# Designing an antibody Fv against ribosomal protein uL23

The target is large ribosomal subunit protein uL23 from Candidatus Magasanikbacteria.

Target sequence: MAKVGSSVLVMPLLSEKTTLQETMGQYTFVIEDSATKVEVKKAVTALYGVKPVRVNIVRMDGKQVRFGKRMGQRANYKKAIVTLPKGKQISIHAGV

Starting Fv, numbered sequentially along each chain: VH: EVQLQQSGAELVRPGALVKLSCKASGFSIFISPIHWVKQRPEQGLELIGWIFPLEDKIIYDPKFQDKASITADTSSNTAYLQLSSLTSEDTAVYYCARLLFVVLRYWGQGTTLTVSS VL: DIKMTQSPSSMSASLGESVTITCKASRDIKNLLSWYQQKPWKSPKTLIYYAKFLQDGVPSRFSGSGSGQDYSLTISSLESDDTATYYCLQLYKNPSTFGSGTKLELK

Predicted starting complex, target first:
Amino acid sequence: MAKVGSSVLVMPLLSEKTTLQETMGQYTFVIEDSATKVEVKKAVTALYGVKPVRVNIVRMDGKQVRFGKRMGQRANYKKAIVTLPKGKQISIHAGV
Amino acid sequence: EVQLQQSGAELVRPGALVKLSCKASGFSIFISPIHWVKQRPEQGLELIGWIFPLEDKIIYDPKFQDKASITADTSSNTAYLQLSSLTSEDTAVYYCARLLFVVLRYWGQGTTLTVSS
Amino acid sequence: DIKMTQSPSSMSASLGESVTITCKASRDIKNLLSWYQQKPWKSPKTLIYYAKFLQDGVPSRFSGSGSGQDYSLTISSLESDDTATYYCLQLYKNPSTFGSGTKLELK
């Protein structure tokens, strides 16, 4: 079932790697598990007024964490890497 | 269904410490920032701070840095707000809320805290 | 901290009228502003996000506008259910800050 608007975008992802990707026109969002490429593309277009040329969805395995001799695992999540047309930029950084 | 279920009303004495809880269902608090908001009787909303476990990030409004401690337990999917050295000015309703993109989209029902001698 | 100056603090209006509530930020907040409705003894409810987008399930008589430092919430064709206090919130810079609220009453 397709979703529209910001309901598929959870949060822009801010890291050293994503900051470097933005210089190349790539922007990263944490997305809902059910989100599709089409839904992400529509959401970015509606929110920022720029139609992405490509959306890549990456599944992130939860990190394994150690508590003494035990292992635990954080939740899995998905992110979307949104590639914009050459020369286009969007401002995705909230709370900076 | 996304829900934030907060702990029950508290009646405490000045100088005490209280820990309020906010249990999430329908989503993981690991990937969603959880905000805490204070509302004194018949007054406006004030942000206390927020936690984003994915980035190991906790942010406080400076007004609350010496009053509040925000934590999360991702294994129980629960966020916590601890308030210390309670005074009558801490009497308020406390809300937790889930940030989704650029809006506090989902809100808990609120926990009433009364600080009375 | 970014100061959000919300006005008016209270207002009265009649059924069917159009009202506008404003928030002015102390600096450009890049449309990272949301609007909330709160009825007595209830949790706030989202109306508008990113300055102008209507949250799912909110009637289209609510609209948001503005950019830079100046933002508005307009409620057209007021209904009795619109009696509430309205708040803006900036999410541009930490700490995020609310406007002081606007209490709307029907005559």

All structures and binding effects here are computed by a model rather than measured.

## Heavy-chain loops along target V10 to L13

For the first variant, heavy P33A+F101L, predicted affinity rises relative to the starting design. In CDR-H1, A33 touches target M11 as the proline does. In CDR-H3, F101 lies against target S6, L47 and Y48, whereas L101 nestles among L9, M11, P12, F29 and L47, keeping the backbone hydrogen bond with target V10. A branched side chain may fit this hydrophobic patch better, although neither mutation can be credited alone. The pair becomes the incumbent, the design on which the next round builds.

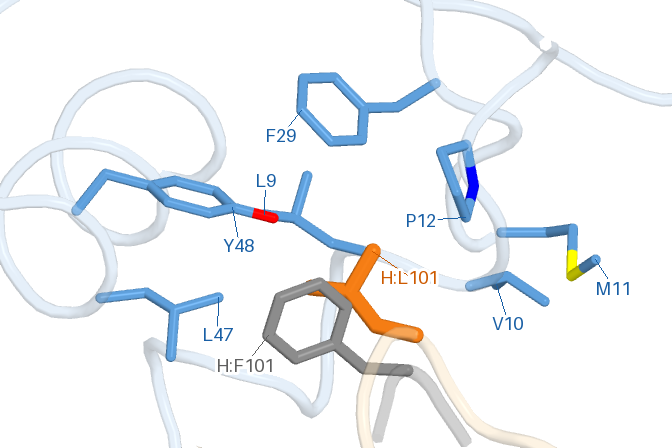
Heavy F101L, with the old side chain gray, the new one orange, and target L9, V10, M11, P12, F29, L47 and Y48 blue. Only one of the repeated predictions is pictured each time, with dashes for its possible hydrogen bonds; the text follows the consensus of the predictions, so the two can differ.

If the incumbent takes heavy F52K, it is expected to bind less strongly. The CDR-H2 phenylalanine covers target M11 and L13, while lysine keeps only M11. Placing a charge on this nonpolar surface is probably costly, and F52 stays.

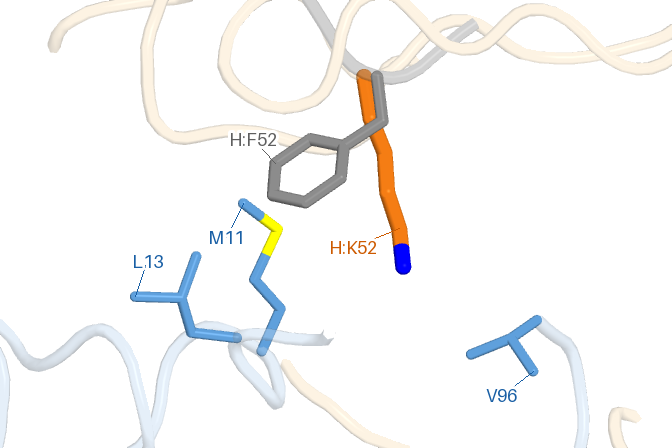
Heavy F52K with target M11, L13 and V96.

The heavy S28H+F52Y variant is predicted to bind about as tightly as the incumbent. H28 rests on target A75, which the serine only grazes. Y52 keeps target M11 and trades L13 for a hydrogen bond to the P12 backbone. Another aromatic ring thus seems tolerable at heavy 52, but neither mutation is kept.

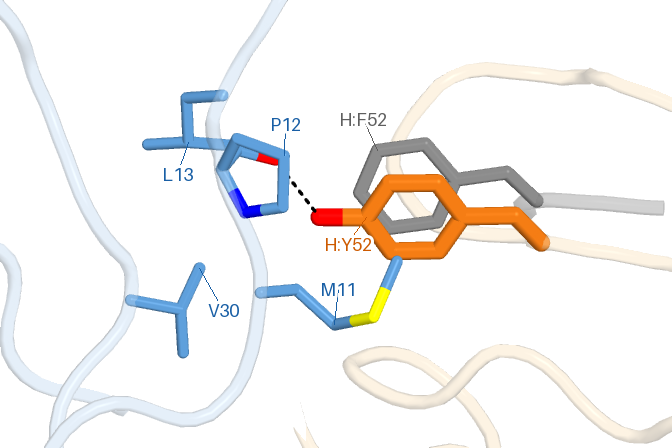
Heavy F52Y with target M11, P12, L13 and V30.

For heavy L100F, the computed call is worse. Leucine contacts target V10, and phenylalanine additionally reaches S7, L9 and E32. Touching more residues need not help: the ring may crowd the site or shield the target's E32 carboxylate from water. L100 remains.

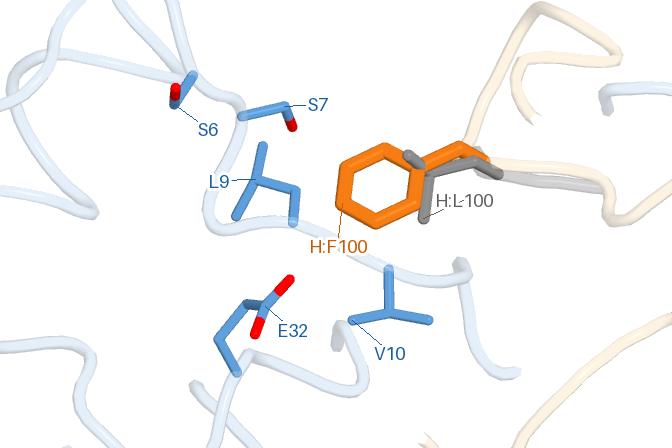
Heavy L100F with target S6, S7, L9, V10 and E32.

## The flanks of the interface

With heavy I31V, the complex is predicted to form more readily. Both side chains sit against target V30 and Y77, so local contacts do not explain the gain. Elsewhere, heavy L101 leaves target M11 and L47 for H93, light L32 also meets H93, and light Y50 gains a hydrogen bond to the target L47 backbone. The smaller residue may let the Fv settle differently. V31 joins the incumbent.

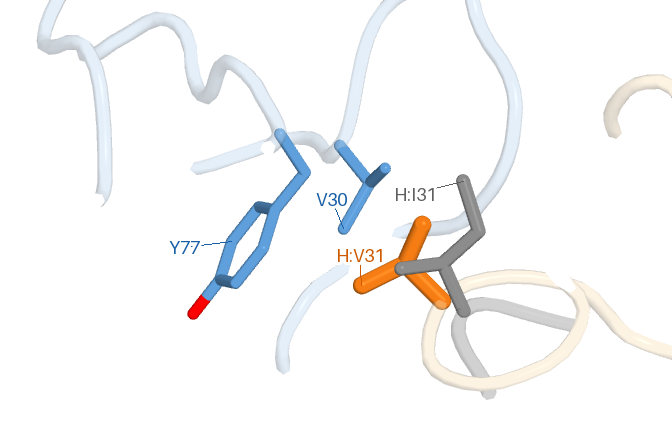
Heavy I31V with target V30 and Y77.

Where light Y92F is made, modelled affinity is preserved. Either CDR-L3 ring leans on target H93, and the hydrogen bonds with target A94 and G95 run between backbones. The hydroxyl appears dispensable here, but removing it offers nothing, so Y92 stays.

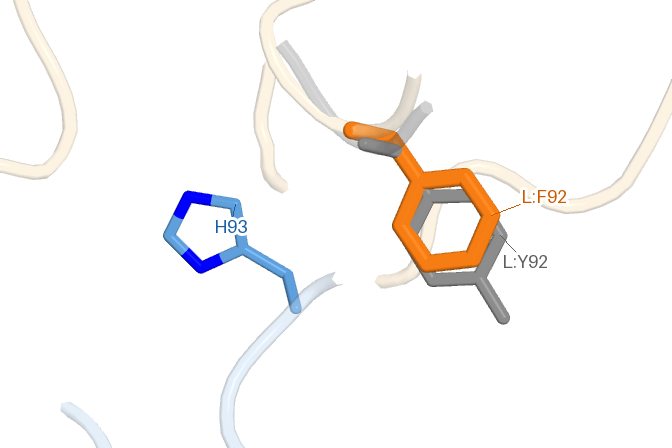
Light Y92F with target H93.

For heavy R98N + light D56E, predicted affinity falls relative to the incumbent. Heavy R98 forms a salt bridge with target E32, which neutral asparagine loses. Light 56 makes no lasting target contact as either acid. The missing charge pair is the likelier cause, though this round does not isolate it. Both mutations are dropped.

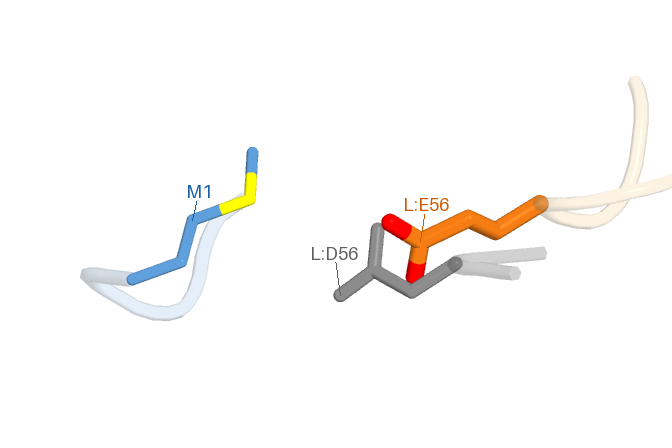
Light D56E with target M1.

If heavy F30L is introduced, the Fv should bind just as strongly, according to the prediction. Both side chains lie along target R74, suggesting that this CDR-H1 contact does not need an aromatic ring. The incumbent keeps F30.

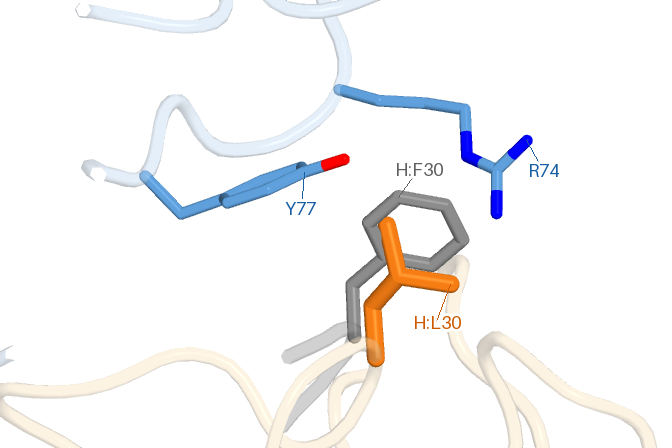
Heavy F30L with target R74 and Y77.

The heavy E55L variant is computed to bind less tightly than the incumbent. The CDR-H2 glutamate accepts a hydrogen bond from the target L14 backbone, whereas leucine only brushes L13 and L14. A bulky nonpolar group may be a poor neighbour for this polar backbone, and E55 is retained.

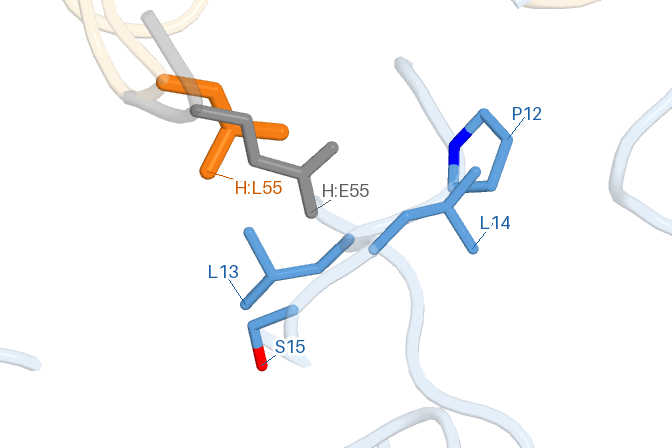
Heavy E55L with target P12, L13, L14 and S15.

## Around target M11 and the C-terminal tail

On heavy A33L, the predicted verdict is far worse. Leucine still meets target M11, but the Fv shifts on the target. Heavy E55 loses its bond to target L14, and heavy W50 parts from target V96. The site probably lacks room for leucine, so A33 stays.

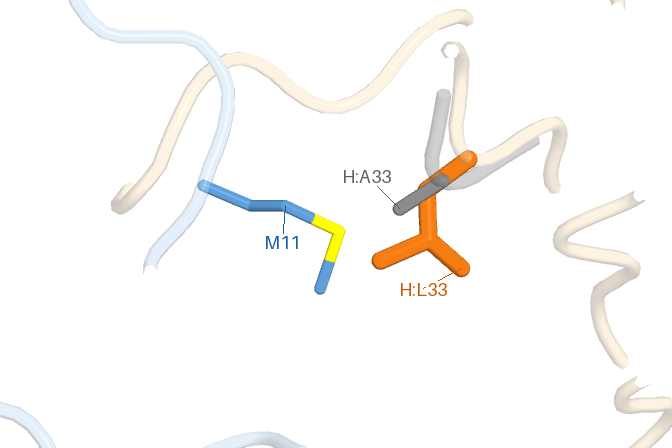
Heavy A33L with target M11.

Upon light L32V, the modelled complex forms more readily. This CDR-L1 position touches target H93 before and after, but the backbones of heavy L101 and light L91 now hydrogen-bond to that histidine, while heavy V102 loses target L47. A shorter side chain plausibly lets the histidine settle against these polar partners. V32 is carried forward.

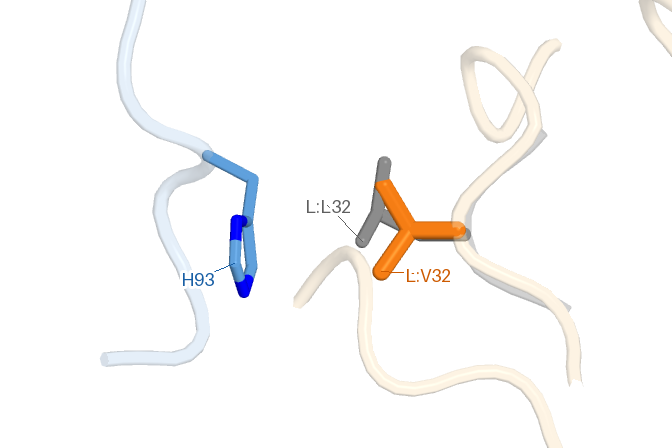
Light L32V with target H93.

Where heavy L99P is made, predicted affinity drops steeply. Leucine only skims target V10, M11 and V96, and proline makes firmer contact with V96. However, heavy V31 loses target V30, heavy W50 loses target M11, and heavy K57 no longer bonds to the target V96 backbone. Proline restricts the backbone and lacks an amide hydrogen, so it may distort CDR-H3 and disturb nearby loops. L99 is kept.

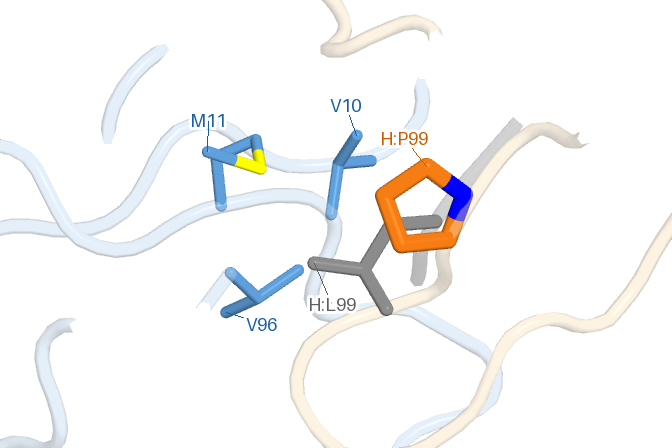
Heavy L99P with target V10, M11 and V96.

## CDR-H3 and the surrounding loops

For heavy R98K, computed affinity stays level with the incumbent's. Lysine preserves the salt bridge to target E32, suggesting that positive charge matters more than which group carries it. R98 remains.

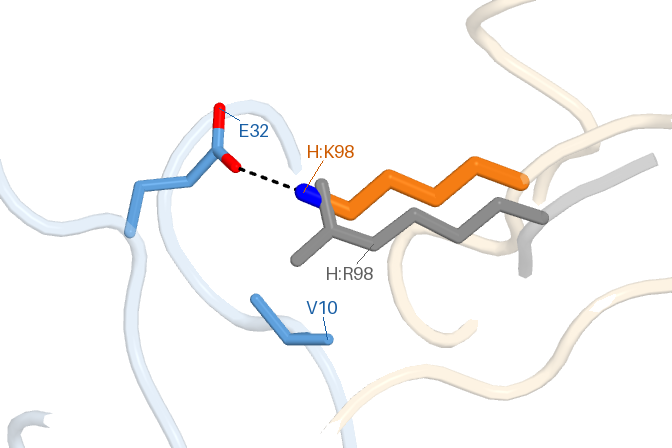
Heavy R98K with target V10 and E32.

If the incumbent takes heavy L100V + light Y92F, it is expected to bind far less strongly. Heavy L100 rests on target V10, but valine scarcely reaches L9 or V10. Light F92 keeps its backbone bonds yet loses contact with target H93. Because light Y92F alone is neutral on an earlier incumbent, suspicion falls on the shortened heavy residue, though a joint effect is possible. Neither is adopted.

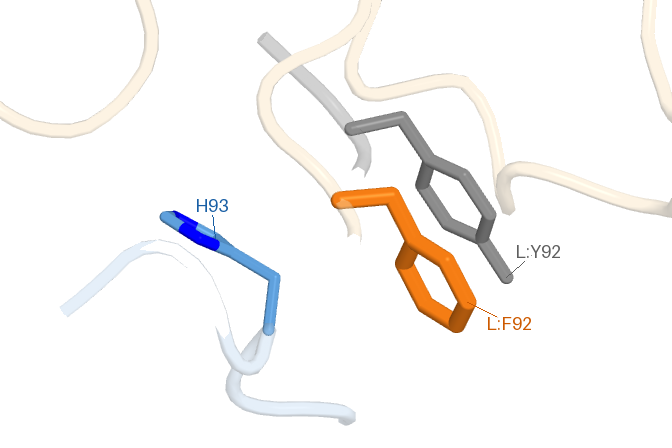
Light Y92F beside target H93.

The heavy E55G + light Y50S variant is predicted to bind about as tightly as the incumbent. Glycine gives up the glutamate's hydrogen bonds to the target backbone at L14 and S15. In CDR-L2, serine loses the tyrosine's bond to target L47 and most of its contact there. Heavy L54 gains target Y77, but the contacts do not readily explain the even result. The earlier cost of heavy E55L may therefore reflect leucine's presence more than a lost bond. The incumbent stands.

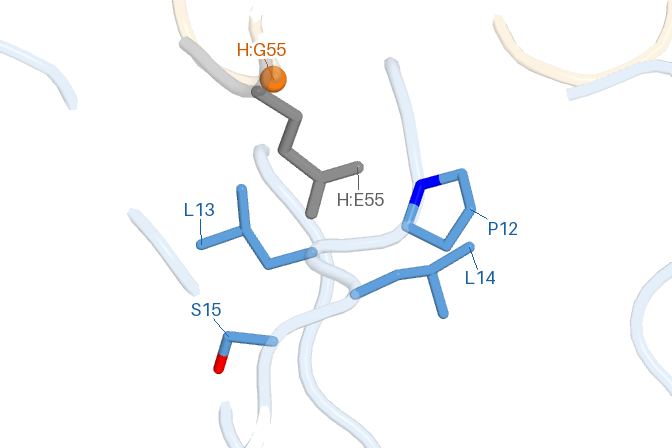
Heavy E55G with target P12, L13, L14 and S15.

## The whole interface

The best design carries heavy I31V+P33A+F101L and light L32V, and is predicted to bind far better than the starting Fv.

Final sequence: VH: EVQLQQSGAELVRPGALVKLSCKASGFSIFVSAIHWVKQRPEQGLELIGWIFPLEDKIIYDPKFQDKASITADTSSNTAYLQLSSLTSEDTAVYYCARLLLVVLRYWGQGTTLTVSS VL: DIKMTQSPSSMSASLGESVTITCKASRDIKNVLSWYQQKPWKSPKTLIYYAKFLQDGVPSRFSGSGSGQDYSLTISSLESDDTATYYCLQLYKNPSTFGSGTKLELK

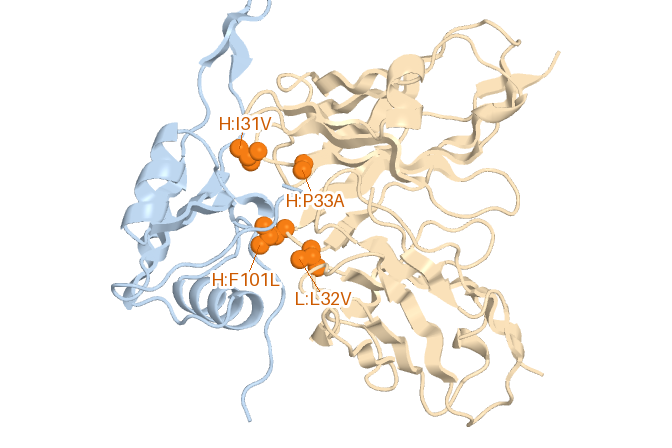
The final complex, with the target pale blue, the Fv pale orange, and side chains that differ from the start as orange spheres.

The predictions favor a hydrophobic core over target L9 to L13: leucine at heavy 100, an aromatic ring at heavy 52, and heavy A33 together with L101, whose backbone pairs with target V10. On the flanks they prefer compact valines, at heavy 31 against target V30 and Y77 and at light 32 against target H93. The backbones of heavy 101 and light 91 and 92 hold the target's tail, and a positive residue at heavy 98 appears to suit target E32.

They disfavor leucine at heavy 33 or 55, lysine at heavy 52, proline at heavy 99, and a larger or, probably, shorter side chain at heavy 100. On this target, modelled binding seems to reward side chains that fit the available space over those that simply touch more of it.